Engineer: An arginine on a target strand, right beside a leucine and a valine, marks this site on a DUF523 domain-containing protein from Actinomycetota.

The target is: MDAATGADDDRPSGPVPEGGAPFLMSACLAGTRCAYDGGAAKEEVAPAADARVRLVCPEVMGGLPTPRDRAEIVGGDGFDVLDGRARVLTQRGEDVTEEYLAGARRTLRIARATGAAGAVLQDYSPSCGCRQISDGTFRRNRVAGQGVTAALLLRNGFRVVAHHEYDASAPFPPDPATPRA

The starting 94-residue minibinder is: GEKIFLLIDDKWEKVKVLSKSKDSLKIKIADIIFDVKIDSKRNAKVVGKDKKGKKKSKSFYAPDPDNLLYIVNHISVILAQFGLNAEDIKVEPN

Predicted structure:
Amino acid sequence: MDAATGADDDRPSGPVPEGGAPFLMSACLAGTRCAYDGGAAKEEVAPAADARVRLVCPEVMGGLPTPRDRAEIVGGDGFDVLDGRARVLTQRGEDVTEEYLAGARRTLRIARATGAAGAVLQDYSPSCGCRQISDGTFRRNRVAGQGVTAALLLRNGFRVVAHHEYDASAPFPPDPATPRA
Amino acid sequence: GEKIFLLIDDKWEKVKVLSKSKDSLKIKIADIIFDVKIDSKRNAKVVGKDKKGKKKSKSFYAPDPDNLLYIVNHISVILAQFGLNAEDIKVEPN
Repeated sequence: MDAATGADDDRPSGPVPEGGAPFLMSACLAGTRCAYDGGAAKEEVAPAADARVRLVCPEVMGGLPTPRDRAEIVGGDGFDVLDGRARVLTQRGEDVTEEYLAGARRTLRIARATGAAGAVLQDYSPSCGCRQISDGTFRRNRVAGQGVTAALLLRNGFRVVAHHEYDASAPFPPDPATPRA
Repeated sequence: GEKIFLLIDDKWEKVKVLSKSKDSLKIKIADIIFDVKIDSKRNAKVVGKDKKGKKKSKSFYAPDPDNLLYIVNHISVILAQFGLNAEDIKVEPN
């Protein structure tokens, strides 16, 4: 894996300080076979060689097995789940809301314990989705919204970046003044 | 090499390397023994076993099988299946 240089205005002019703040990454993006279907992410991500990355899988950390039934948020997005207005259901109708909440809370504890600068998350999932999620119809229709873990991290002031927005050639987190994903 | 520790339940647990060969690794974290086997295509399969015989396994791609920190980072994900949550990883260089 080769890190490419990319950012203009915020590129460090010298070495990034050793031991810079770590960031969290969805484990399936790094090749852990922990996705609902027993695989890794279809779009794997290689962090920069000097990056301090802490791998997380909130669904597994919340007690769910691998493999497991596919789930979607029903009644809103991850913020609605945090507020008790929505649930996470499997395609067979099992309520897994508490497992998703537990995994999100454990991820937040990791973010705090490590002093993480933010997280790079697998988009589209009901836990880690950060730009889009499934719409709760179990037809795999994507809508704008956040998964449960992404929502909890955002609510607590952590930066969240989708896997397709991560740039290994630039410092993490990206400069918030940079427009357009 | 490096000494690796995981913060589990407010305690820093050392990752103990019990044995190592070119395609296998056995380590101990807290009370869990992990056996890691890495095939010629760099697919790693890790099996953790606690003192009571409970087993959990995962697979991951290990592009550098000598990178212990990378392997431990993946293993930390399955520690949760034993009720152990590694909240942080600390490395002490040699």

How do they meet?

Analyst: Every structure and binding outcome here is computed, not measured. That arginine is the target's Arg54, contacted by binder Ser76, Ala86 and Ile89. The binder's helix lies across target Leu55, Val60 and Met61, while binder Ser59 and Tyr61 pair backbone to backbone with target Arg33 and Gly31.

Engineer: Is the binder worse after p.Glu2Lys?

Analyst: No, it is predicted to bind better, and becomes the parent, the best design so far and the base for further edits. Neither side chain at this loop position holds a target contact, and binder Lys58 loses its hydrogen bond to target Thr66, so the contacts don't explain the gain.

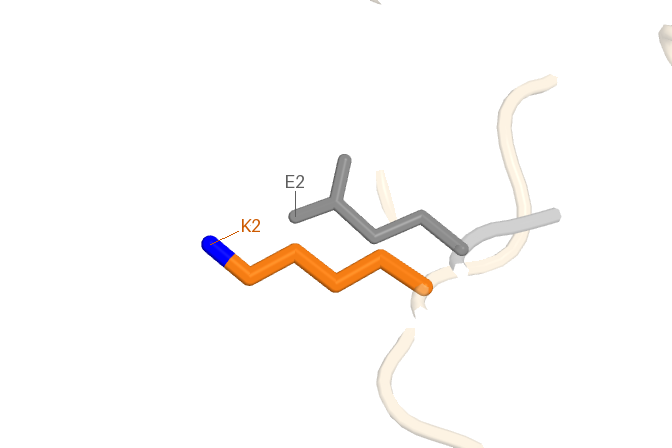
The p.Glu2Lys site, old side chain gray and new orange, has no target residue (blue in close-ups) near enough to draw. Only one of the repeated predictions is pictured each time, with dashes for its possible hydrogen bonds; the text goes by what most predictions agree on, which may be fewer bonds.

Engineer: Is the p.Ile78Val variant predicted to bind less well than the parent?

Analyst: No, comparable binding is predicted, and the parent stays. Neither residue at this helix position steadily touches the target, which may be why losing a carbon matters little.

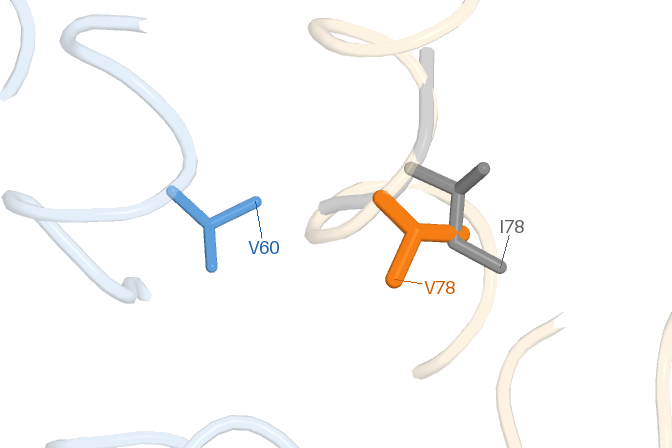
The p.Ile78Val edit appears with target Val60.

Engineer: What is the expected outcome of p.Glu92Val?

Analyst: Likely comparable to the parent, so it isn't kept. Valine gives this strand position a new contact with target Pro12, without evident benefit.

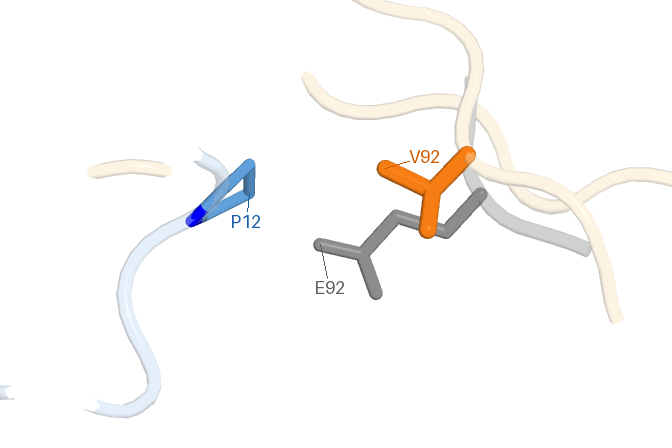
The p.Glu92Val edit appears with target Pro12.

Engineer: Is binding impaired by p.Ala80Pro with p.Asp88Glu?

Analyst: Yes, the prediction is impaired binding, and the pair is dropped. In the helix, proline keeps target Met61 and adds Arg106, but on the strand, glutamate only grazes target Thr114, where aspartate packed. Binder Leu69 and Tyr70 also leave their target alanines. Neither edit can be blamed alone.

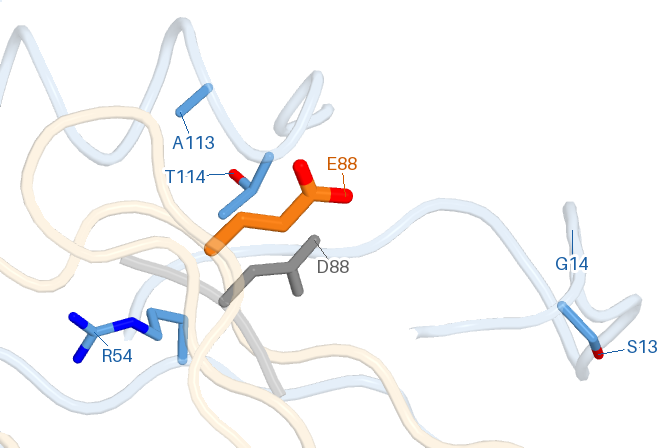
The p.Asp88Glu edit is shown near target Arg54, Ala113 and Thr114.

Engineer: Does p.Lys58Met with p.Glu92Val raise, lower or preserve binding?

Analyst: It raises predicted binding, and both edits enter the parent. On the pairing strand, lysine only brushed the target, whereas methionine rests against target Thr32. Binder Phe60 gains a backbone hydrogen bond to target Arg33, and Val92 again meets target Pro12. Since that valine alone was neutral, methionine appears to make the difference, perhaps because an uncharged chain settles better near target Arg33.

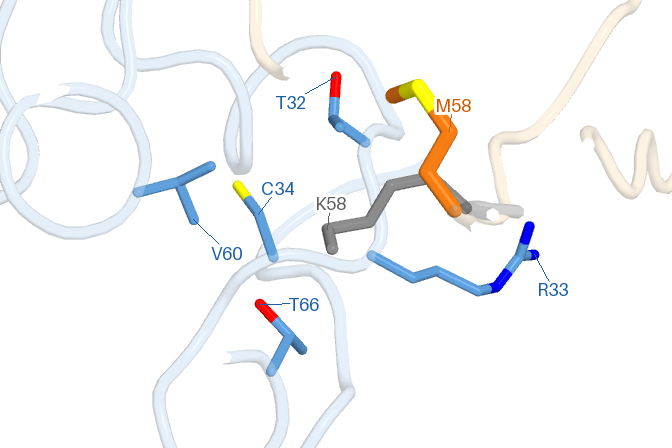
The p.Lys58Met edit is shown with target Thr32, Arg33, Cys34, Val60 and Thr66.

Engineer: Is p.Val77Met with p.Gln81Asn a gain, a loss or neutral?

Analyst: A large predicted loss, so the parent stands. Both sit in the helix. Valine fitted against target Leu55, Cys57 and Val60; methionine leaves Val60 and extends to Ala27, Thr32 and Val56. Glutamine hydrogen-bonded to the backbone of target Val60 and Leu64, and the shorter asparagine loses both bonds. Crowding, lost reach or both could be responsible.

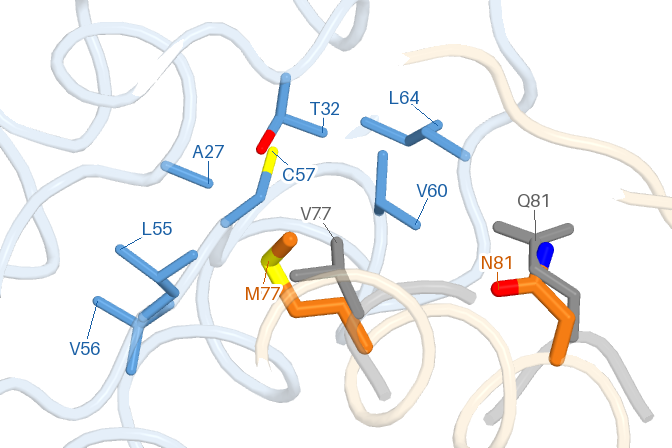
The p.Val77Met and p.Gln81Asn edits appear with target residues including Leu55, Cys57, Val60 and Leu64.

Engineer: Is the binder worse than the parent after p.Gln81Arg and p.Glu87Lys?

Analyst: Yes, it is modelled to bind worse, and neither is kept. Arginine retains the bond to target Leu64 and adds Thr66, but comes close to target Arg68. On the strand, lysine forfeits glutamate's salt bridge to target Arg109. Positive charge plausibly suits neither spot, though the effects aren't separated.

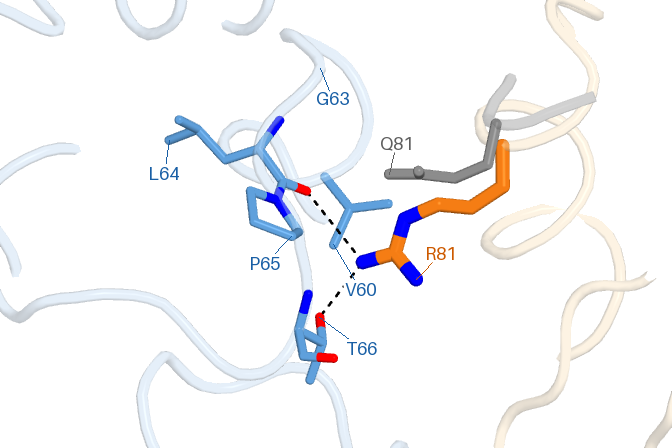
The p.Gln81Arg edit appears with target Val60, Leu64, Pro65 and Thr66.

Engineer: Would one expect p.Ser76Val to bind less well?

Analyst: No, comparable binding is expected, and the parent stays. The helix loses serine's hydrogen bond to target Arg54, but binder Asp88 gains a salt bridge and Ile89 a backbone hydrogen bond to that arginine, possibly compensating.

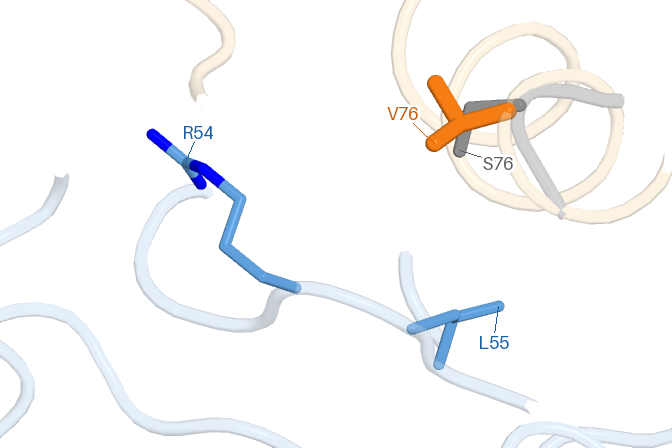
The p.Ser76Val edit is shown beside target Arg54 and Leu55.

Engineer: What is expected of p.Tyr70Asp with p.Gln81Glu?

Analyst: Likely comparable binding, so neither helix edit is adopted. Aspartate gives up tyrosine's packing against target Ala48 and Ala49. Glutamate still touches target Val60 but cannot donate glutamine's hydrogen bonds to the backbone, which suggests those bonds are dispensable here.

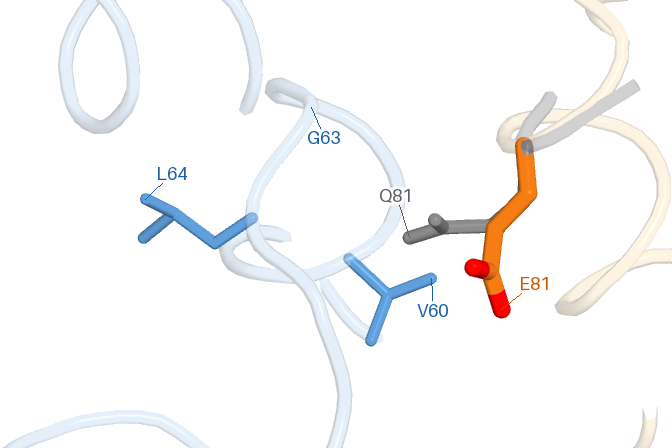
The p.Gln81Glu edit appears with target Val60, Gly63 and Leu64.

Engineer: Do p.Asp88Glu and p.Ile89Leu impair binding?

Analyst: No, predicted binding is preserved, with no change of parent. On this strand, glutamate keeps aspartate's contact with target Thr114, while leucine only skims target Arg54, where isoleucine packed. These conservative swaps seem tolerated together.

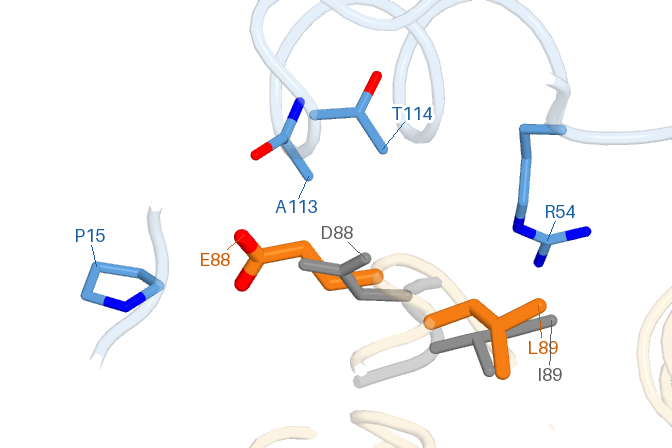
The p.Asp88Glu and p.Ile89Leu edits appear with target Pro15, Arg54, Ala113 and Thr114.

Engineer: Does p.Val77Pro raise, lower or preserve binding?

Analyst: It preserves it in the prediction, and valine stays. Packing shifts from target Leu55, Cys57 and Val60 to Val56 and Met61. Proline can strain a helix, but being compact and nonpolar may suffice here.

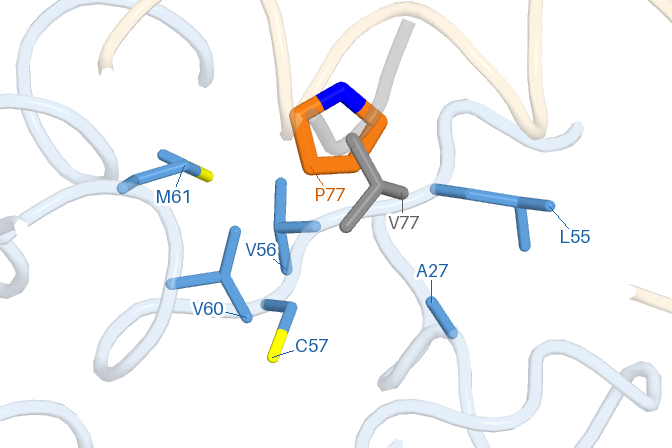
The p.Val77Pro edit is shown among target Leu55, Val56, Cys57, Val60 and Met61.

Engineer: Gain, loss or neutral for p.Phe60Ile with p.Tyr70Glu?

Analyst: Neutral, as computed, and not carried forward. Isoleucine loses phenylalanine's backbone bond to target Arg33 and just brushes Gly31. Glutamate abandons target Ala48 and Ala49, again suggesting that the tyrosine ring is optional.

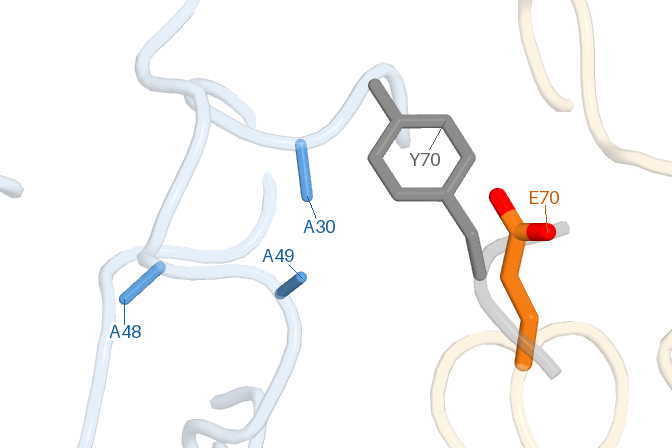
The p.Tyr70Glu edit appears with target Ala30, Ala48 and Ala49.

Engineer: Is the binder worse after p.Leu69Thr?

Analyst: No, it is predicted to bind about the same, and the parent remains. The smaller, more polar threonine loses leucine's contact with target Ala51, so this part of the helix probably contributes little.

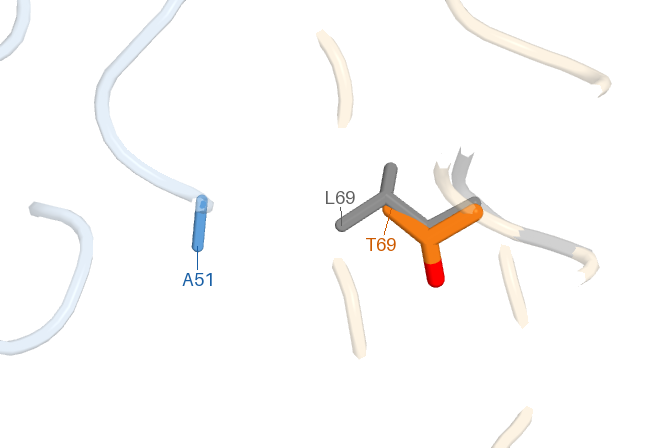
The p.Leu69Thr edit is shown with target Ala51.

Engineer: Is the p.Ala86Trp variant expected to bind the target less well?

Analyst: No, similar binding is expected, and alanine stays. This loop position trades a backbone hydrogen bond to target Arg54 for packing against Arg54 and Ile110. Binder Asn73 and Ser76 lose their hydrogen bonds while Asp88 and Ile89 gain polar contacts with that arginine, so the changes may cancel.

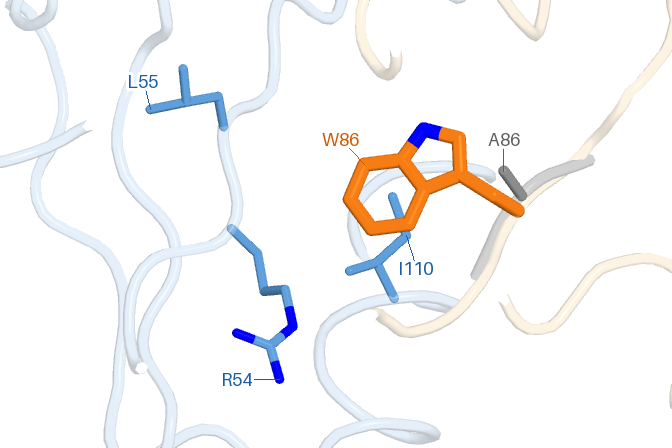
The p.Ala86Trp edit appears with target Arg54, Leu55 and Ile110.

Engineer: What is the expected outcome of p.Ala86Val?

Analyst: Likely comparable to the parent, which stays. Valine also loses the backbone bond to target Arg54 and hardly reaches Ile110. Extra bulk here seems to bring no benefit.

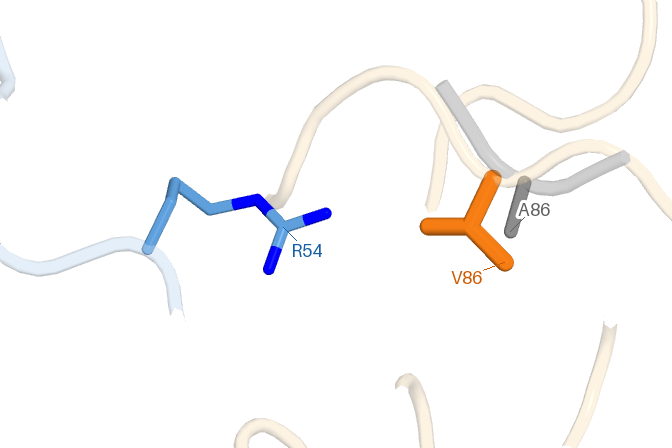
The p.Ala86Val edit is shown beside target Arg54.

Engineer: Is binding impaired by p.Pro63Lys with p.Ala80Pro?

Analyst: Not at all; predicted binding is enhanced, and both join the parent. Lysine gives up the loop's contact with target Val45, while Pro80 covers target Met61 and Arg106 as alanine did. Binder Val77 adds target Val56, and binder Glu87 gains a backbone hydrogen bond to target Arg54. The binder may seat better, but neither edit is isolated, and p.Ala80Pro also belonged to an earlier losing pair.

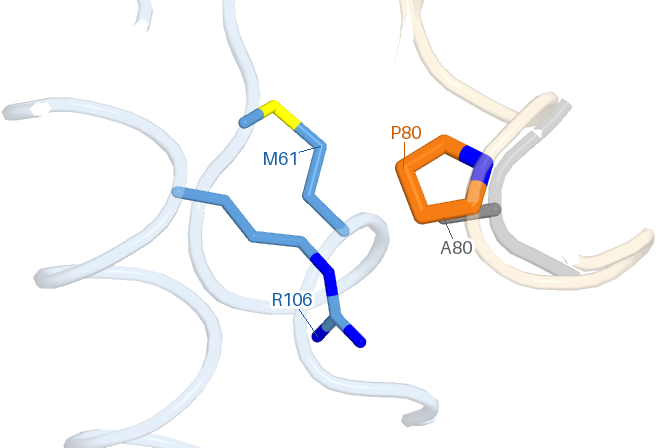
The p.Ala80Pro edit appears with target Met61 and Arg106.

Engineer: Does p.Lys11Ile with p.Val91Leu raise, lower or preserve binding?

Analyst: It preserves modelled binding, so neither strand edit is kept. Isoleucine faintly touches target Arg11 where lysine had no stable contact, and binder position 91 makes no lasting contact either way.

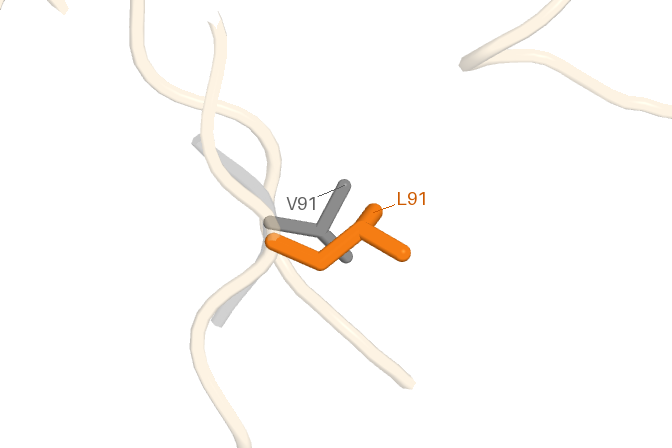
The p.Val91Leu edit is shown with no target residue close enough to draw.

Engineer: Which design comes out best overall?

Analyst: The one carrying p.Glu2Lys, p.Lys58Met, p.Pro63Lys, p.Ala80Pro and p.Glu92Val. It is predicted to bind far better than the start, with a confidently modelled interface.

Its sequence is: GKKIFLLIDDKWEKVKVLSKSKDSLKIKIADIIFDVKIDSKRNAKVVGKDKKGKKKSMSFYAKDPDNLLYIVNHISVILPQFGLNAEDIKVVPN

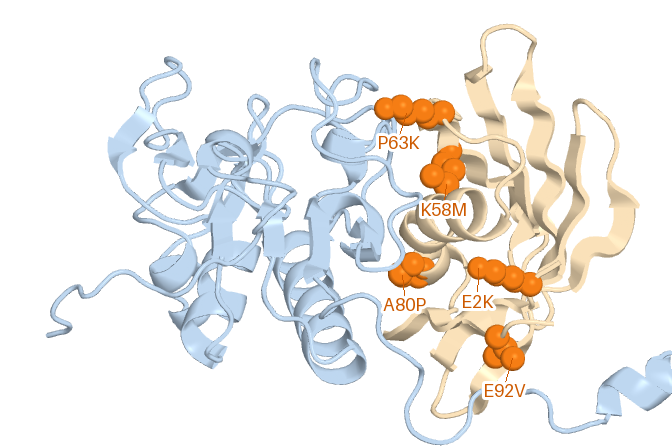
The final complex shows the target in pale blue and the binder in pale orange, with side chains changed from the start as orange spheres.

Engineer: What does this target want from a binder?

Analyst: The predictions favor a strand, binder residues 59 to 61, whose backbone bonds to target Gly31 and Arg33, preceded by methionine rather than lysine at 58, although that methionine holds no steady contact in the final model. In the helix, binder Asn73 hydrogen-bonds to the backbone of target Val53 and Leu55, and His74 to target Thr32; neither is tested by an edit. Compact nonpolar residues at binder 77 and 80 cover the target's patch from Leu55 to Met61, with glutamine or glutamate fitting at 81. Binder residues 86 to 89 gather around target Arg54, and the acidic Glu87 pairs with target Arg109.

Binder positions 69, 70, 76 and 86 appear tolerant. The predictions disfavor a longer side chain at 77 combined with a shorter one at 81, positive charges at both 81 and 87, and Pro80 paired with Glu88. Added contacts alone don't reliably improve predicted binding.